Researcher: The surface this binder covers is a mix of helix, strand and loops, with charged and aromatic side chains, on ribosomal-protein-alanine N-acetyltransferase from Fructobacillus.

The target sequence is: MFLKFRKKKKKEKPVAQTLIDFPTERFEAADGDVLTLRLATVADIPGLVAIQEAVYNGYAPWVSRDFYHELTQEKDRLYLVASKRDQVVAFIALVRREQVPDLHIANIAVLPVWQGRQVGSYLINTAKAVAWEINLPKLSLEARRSNTGALALYDRLGFIVEDVIENYYIDNKEDAISMVDYLDA

The starting minibinder, 66 residues long, is: KLKGVETVEEAKEYFANNPEAEYVFRRAMMEGGMDDSLREYLSDLTPEESQQKIDLFIQAMKEEQQ

This is the structural model for those sequences.
């Protein structure tokens, strides 16, 4: 395992000096169902693929080995899963970016039957708590300009628009709305 | 790095021989955007060439999933 990214010139000093140990916790969805939020493991990969397939209508861009790479070889990424019993119903991918002092939401997905029940809101609020715990001053994300529901949700959760990035999404050249929540303000 | 790839079949072969590049393209599709890793793969191309290669590799990935 040789994690010299970019170049092997970077000395072996690890950057990740504050790997958060996320204790398993329980929370209620809006309808009263109790869910568990915890760190993802490789055992969750089939559930992660299933969520992606459900969200992308069966045409998921990632296969199991991509999730395996994310969970085992990406040091600056943190995956949390929400589950009911043994079923993974949602996940959030968080990235500590090397050149920007933020915690970035790289992906968030909720099984369709669980949408609209405040599971996504709980995941985003958890991401804010993680950023605070590891002393990062802001939480960031991108959303499609056309995704007005997501943009409205993020606005209600305290995010503000930081930038519009033209032609950001490679599949259809849609603009991204870059949003940030400044956590120490 | 991608200049020599002109067809969907060549793109599929490129990914078979360069799984790290395939991962970078898949991550960009999953997360939606052009990140620094993808920009590096396209760094020797004009904007028009870059778009042509992106479309080519997206088609290659879709065909492999069917």
């Amino acid at each position: 395992m040789f994690l010299k990214f970019r170049k092997k010139k970077k000395k072996e000093k690890p950057v990740a000096q504050t790997l958060i140990d996320f204790p398993t916790e329980r929370f209620e969805a809006a309808d009263g169902d109790v869910l568990t939020l915890r760190l993802a493991t490789v055992a969750d990969i089939p559930g992660l693929v299933a969520i992606q397939e459900a969200v992308y209508n069966g045409y998921a861009p990632w296969v199991s080995r991509d999730f395996y790479h994310e969970l085992t070889q990406e040091k600056d990424r943190l995956y949390l899963v929400a589950s009911k019993r043994d079923q993974v119903v949602a996940f959030i991918a968080l990235v500590r970016r090397e050149q920007v002092p933020d915690l970035h939401i790289a992906n968030i997905a909720v099984l369709p039957v669980w949408q609209g029940r405040q599971v996504g809101s709980y995941l985003i609020n958890t991401a804010k708590a993680v950023a605070w715990e590891i002393n990062l001053p802001k939480l960031s994300l991108e959303a499609r300009r056309s995704n007005t529901g997501a943009l409205a949700l993020y606005d209600r959760l305290g995010f503000i628009v930081e930038d519009v990035i033209e032609n950001y999404y490679i599949d259809n050249k849609e603009d991204a709305i870059s949003m940030v929540d400044y956590l120490d303000a | 790095k991608l200049k020599g790839v002109e067809t969907v079949e060549e793109a599929k072969e490129y990914f078979a021989n360069n799984p790290e590049a395939e991962y970078v393209f898949r991550r960009a599709m999953m997360e939606g955007g052009m990140d620094d890793s993808l920009r590096e793969y396209l760094s020797d191309l004009t904007p028009e060439e870059s778009q042509q290669k992106i479309d080519l590799f997206i088609q290659a990935m879709k065909e492999e999933q069917q």

Modeller: Every structure and outcome here is a prediction about the interface, with no experiment behind it.

Researcher: What happens with Ala28 to Met and Gly32 to Tyr in the binder?

Modeller: Ala28, in helix 2, grazes target Ile170, and Gly32, in the following loop, shares a backbone hydrogen bond with it. The pair is expected to hurt, so the start remains our reference, the design each variant is built on and compared with. No reliable pose emerges to explain why.

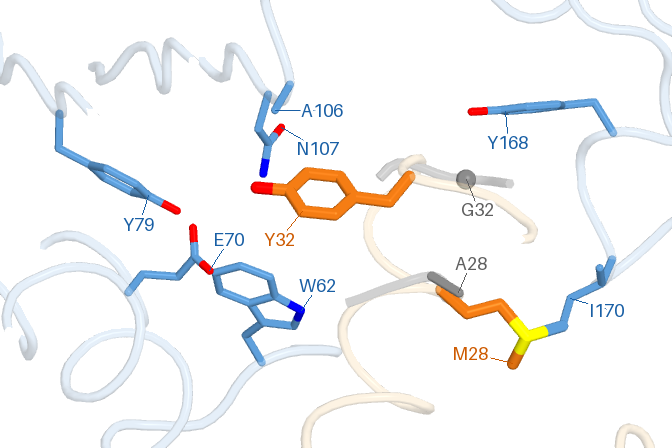
Gly32 to Tyr and Ala28 to Met near target Tyr168 and Ile170, with old side chains gray, new ones orange and target residues blue. The close-ups each come from a single predicted structure, whose polar contacts are dashed; the text counts only contacts that most of the models share.

Researcher: And Tyr23 to His with Met30 to Leu?

Modeller: Both sit in helix 2. Tyr23 rests on target Asp66 and His69 and hydrogen-bonds to Glu70, while Met30 lies among target Gln52, Pro61, Trp62, Phe67, Phe91 and Asn107. This variant is predicted to stabilize the complex greatly and becomes the reference. His23 keeps the tyrosine's partners, adding contact with target Trp62 and a hydrogen bond to Asp66. Leu30 settles against target Tyr56 and Trp62. The compact polar ring may suit the acidic patch, and branched leucine the aromatic one, but their contributions are not separated here.

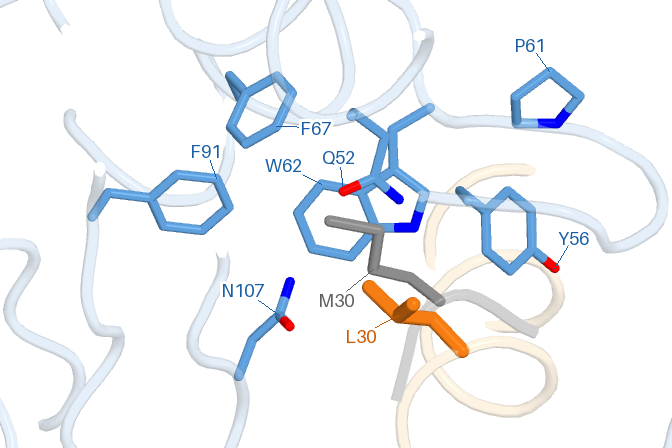
Met30 to Leu among target Gln52, Tyr56, Trp62 and Phe67.

Researcher: What about His23 to Trp and Ile58 to Lys?

Modeller: His23 hydrogen-bonds to target Asp66 and Glu70, and Ile58, in helix 4, leans on target Ile170. These swaps are expected to hurt badly. The binder shifts, Trp23 makes neither hydrogen bond, and Lys58 meets target Tyr59 instead. The bulkier ring probably cannot bridge the acids as histidine does, though the lysine may share the blame.

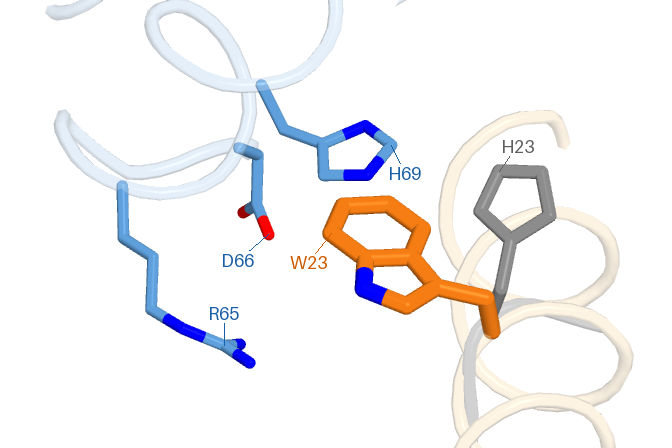
His23 to Trp beside target Arg65, Asp66 and His69, with the old binder laid onto the new pose.

Researcher: How do Leu30 to Ala and Gly33 to Ile fare?

Modeller: Leu30 contacts target Tyr56 and Trp62, and the loop residue Gly33 bonds backbone to backbone with target Tyr168. Strong destabilization is predicted, with no dependable pose. Alanine might leave a hollow and isoleucine might restrict the loop, but there are no contacts to confirm either idea.

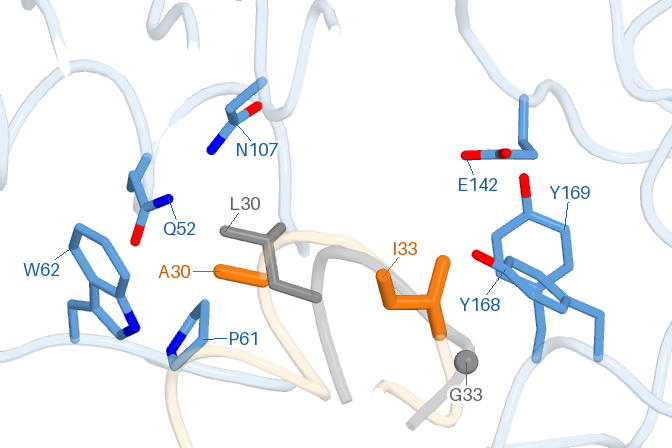
Leu30 to Ala and Gly33 to Ile near target Trp62, Asn107 and Tyr168.

Researcher: Suppose we take Glu22 to Met and Leu30 to Met.

Modeller: Glu22, in helix 2, forms a salt bridge with target Arg65, and Leu30 lies against the target's aromatic pair. The combination is expected to hurt a great deal. Met22 only brushes Arg65, and Met30 touches target Gln52 and Trp62 but not Tyr56. Leucine's shape may fit better, although the lost salt bridge clouds the comparison.

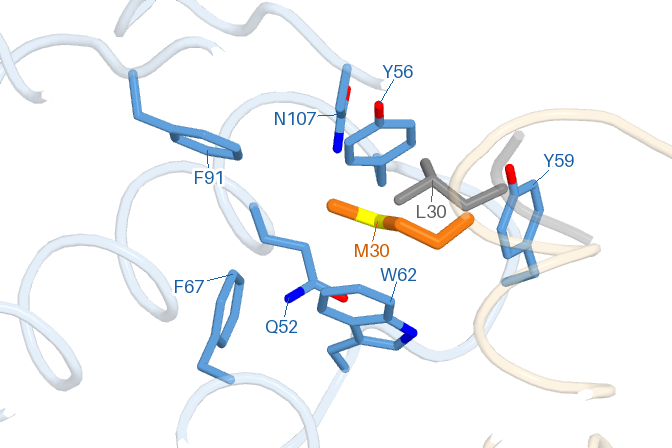
Leu30 to Met among target Gln52, Tyr56 and Trp62.

Researcher: What of Arg26 to Glu with Leu30 to Phe?

Modeller: Arg26, in helix 2, touches target Ala60, hydrogen-bonds with Pro61 and Trp62, and pairs with Asp66, despite the nearby positive Arg65. Leu30 has its usual aromatic partners. This is predicted to destabilize the complex severely. The binder cannot be placed with confidence, so repulsion from target Asp66 and crowding by the phenylalanine are only possibilities.

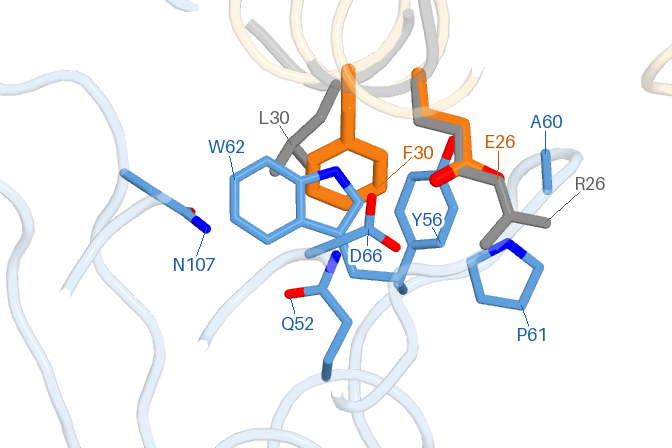
Leu30 to Phe and Arg26 to Glu near target Tyr56, Trp62 and Asp66, with the variant laid onto the earlier design's pose.

Researcher: And Arg26 to Glu alongside Gln65 to Phe?

Modeller: Arg26 holds that same network, and binder Gln65, in helix 4, touches target Tyr59 and hydrogen-bonds to the Ala60 backbone. The variant is expected to hurt. In a shifted pose, Glu26 pairs with target Arg65 but sits near the negative Asp66, while Phe65 lies on target Pro61, Trp62 and Arg65. Binder His23 loses its hydrogen bond to target Glu70, so the new contacts seem to come at the cost of better ones.

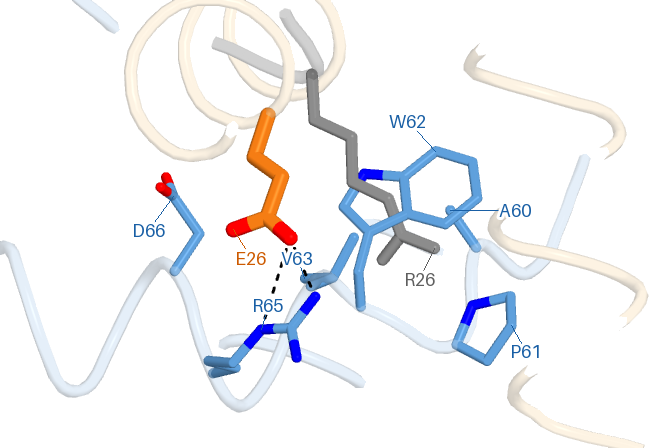
Arg26 to Glu beside target Trp62, Arg65 and Asp66.

Researcher: What do Glu31 to Leu and Ile54 to Met do?

Modeller: Glu31, ending helix 2, pairs with target Arg77 and touches Ala106, though it is close to the like-charged Glu70. Ile54, in helix 4, rests on target Ile170. The prediction is a large destabilization, without a trustworthy pose. The salt bridge may be worth more than relief from the repulsion, but neither swap is isolated.

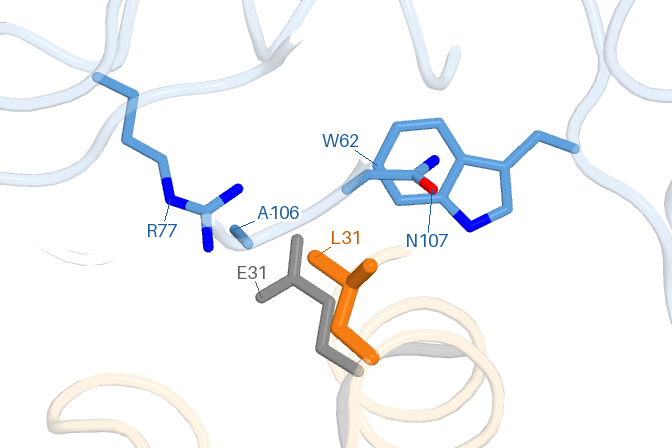
Glu31 to Leu near target Arg77 and Ala106, with the variant laid onto the earlier design's pose.

Researcher: How about Arg27 to Ala with Gly32 to Ile?

Modeller: Arg27, in helix 2, lies along target Trp62 and Arg77 and forms salt bridges with Glu70 and Glu74. Gly32 now just skims target Tyr168 and Tyr169. Together the swaps are expected to hurt severely. No pose is credible, so I can only infer that losing the salt bridges, stiffening the loop, or both are costly.

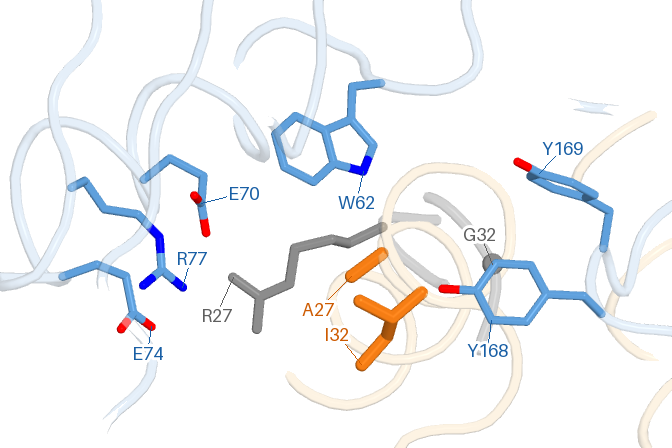
Arg27 to Ala and Gly32 to Ile near target Glu70, Glu74 and Tyr168.

Researcher: What follows from Pro19 to Phe and Glu22 to Leu?

Modeller: Pro19, early in helix 2, hardly reaches target Arg65, the salt-bridge partner of binder Glu22. This pair is expected to help, and both swaps join the reference. Phe19 lies against target Arg65 and Asp66, while Leu22 has no lasting contact. A flat ring can cover an arginine's long side chain, which may outweigh the lost charge pair.

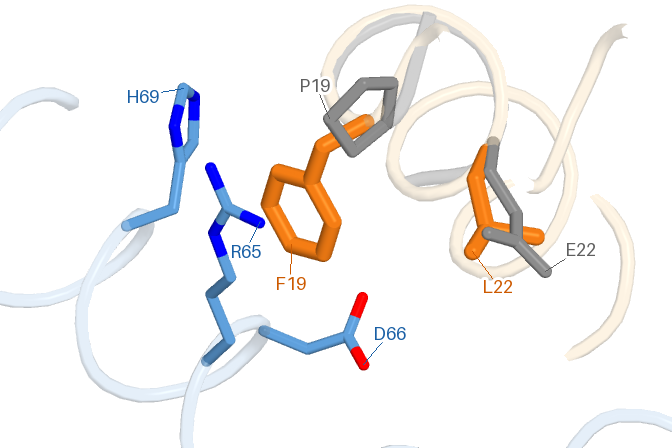
Pro19 to Phe and Glu22 to Leu beside target Arg65, Asp66 and His69.

Researcher: And Glu20 to Gln with Ala28 to Tyr?

Modeller: Glu20, in helix 2, has no stable partner, and Ala28 grazes target Ile170. The variant is predicted to destabilize the complex. Tyr28 now presses on Ile170, but binder Ile54 loses that contact, and binder Gln51 its hydrogen bond to target Lys173. The tyrosine may be displacing helix 4 from this loop.

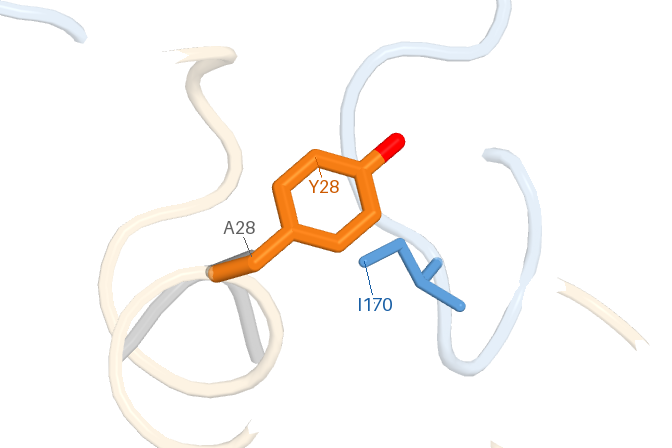
Ala28 to Tyr beside target Ile170.

Researcher: What about Phe19 to Ala and Lys62 to Met?

Modeller: Phe19 covers target Arg65 and Asp66, and binder Lys62, in helix 4, touches target Tyr59. These are expected to hurt greatly. Met62 keeps its partner, whereas Ala19 scarcely reaches Arg65, making the missing ring the likelier cause.

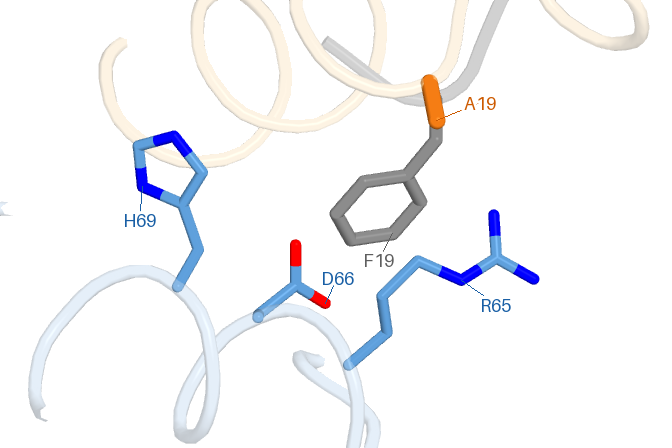
Phe19 to Ala beside target Arg65, Asp66 and His69.

Researcher: How does Glu20 to Gln do with Ile54 to Phe?

Modeller: Glu20 makes no steady contact, and Ile54 sits on target Ile170. Predicted stability is essentially unchanged, so the reference stays. Gln20 remains free and Phe54 meets the same Ile170, which seems to accept either hydrophobic partner. That also points toward Tyr28 as the trouble in the earlier Gln20 variant.

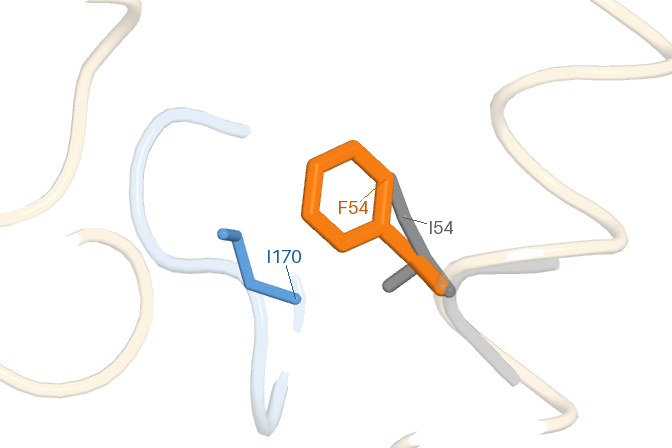
Ile54 to Phe beside target Ile170.

Researcher: Consider Phe19 to Tyr with Glu31 to Met.

Modeller: Phe19 lies on target Arg65 and Asp66, while Glu31 engages target Arg77 and Ala106. A large loss of stability is predicted, and the pose is too uncertain to read. Both variants replacing Glu31 with a hydrophobic residue fare badly, suggesting that its charge matters, though the added hydroxyl could contribute here.

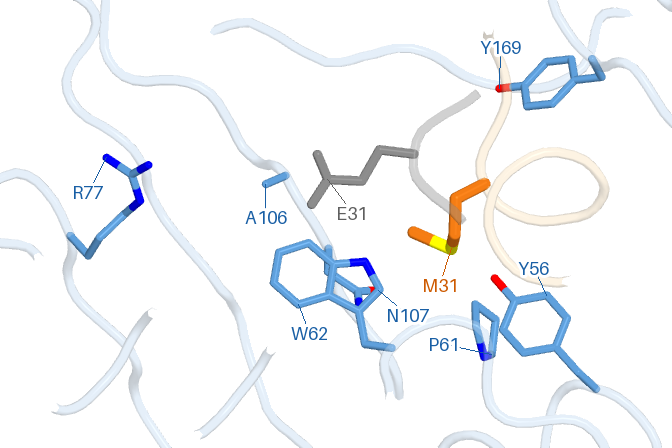
Glu31 to Met near target Arg77, Ala106 and Asn107.

Researcher: And Phe19 to Pro with Ala28 to Gly?

Modeller: Phe19 has those same partners, and Ala28 lightly touches target Ile170. This is expected to hurt considerably. Pro19 only skims target Arg65, and binder Met29, Phe57 and Met61 all lose target Ala60. Removing the ring is again a plausible cause, and glycine may also loosen the helix.

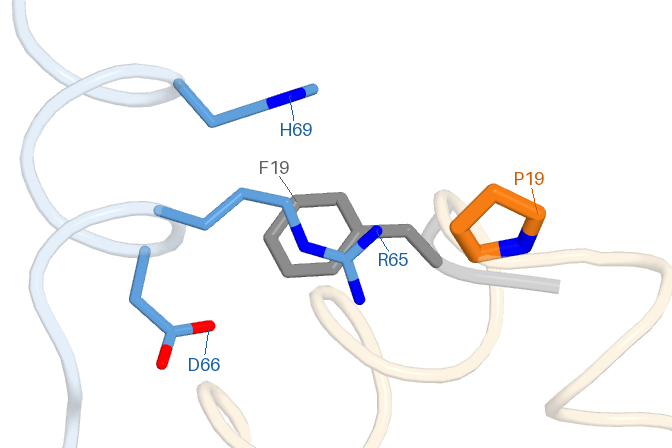
Phe19 to Pro beside target Arg65, Asp66 and His69.

Researcher: What happens with Leu30 to Asp and Gln65 to Phe?

Modeller: Leu30 nestles against target Tyr56 and Trp62, and binder Gln65 now hydrogen-bonds to the backbone of target Gly58. The swaps are predicted to destabilize the complex sharply. Asp30 hydrogen-bonds to target Tyr56 and Asn107, and Phe65 finds no steady partner. Those bonds probably cannot repay the cost of taking a charge out of water and into an aromatic pocket.

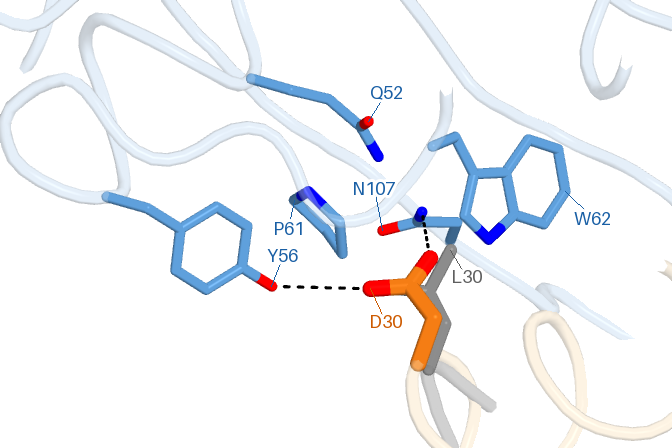
Leu30 to Asp among target Tyr56, Trp62 and Asn107.

Researcher: Which design comes out best overall?

Modeller: The one carrying Pro19 to Phe, Glu22 to Leu, Tyr23 to His and Met30 to Leu. Its interface is confidently modelled, and together the swaps are expected to help greatly over the start.

Its sequence is: KLKGVETVEEAKEYFANNFEALHVFRRAMLEGGMDDSLREYLSDLTPEESQQKIDLFIQAMKEEQQ

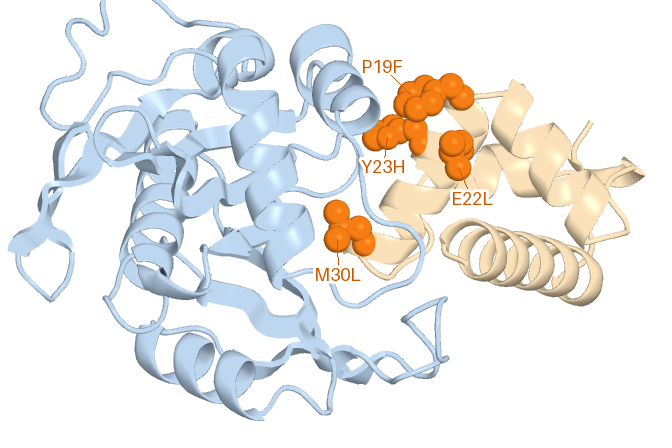
The whole final complex, with the target pale blue, the binder pale orange and side chains that differ from the start as orange spheres.

Researcher: So what does this target want from a binder?

Modeller: Since the swaps come in pairs, preferences at single positions are inferences. The predictions favor an interface carried by helix 2. That means phenylalanine at 19 over target Arg65, histidine at 23 bridging target Asp66 and Glu70, and leucine at 30 against target Tyr56 and Trp62. They also favor matched charges: arginine at 26 for target Asp66, arginine at 27 for target Glu70 and Glu74, and glutamate at 31 for target Arg77.

Around that core, binder Met29, Phe57 and Met61 cover target Ala60, and isoleucine or phenylalanine at 54 meets target Ile170. Variants that keep alanine at 28 and glycine at 32 and 33 do better than those replacing them. The predictions argue against removing the ring at 19, enlarging it at 23, stripping or reversing the matched charges, and making position 30 tiny, bulky or charged.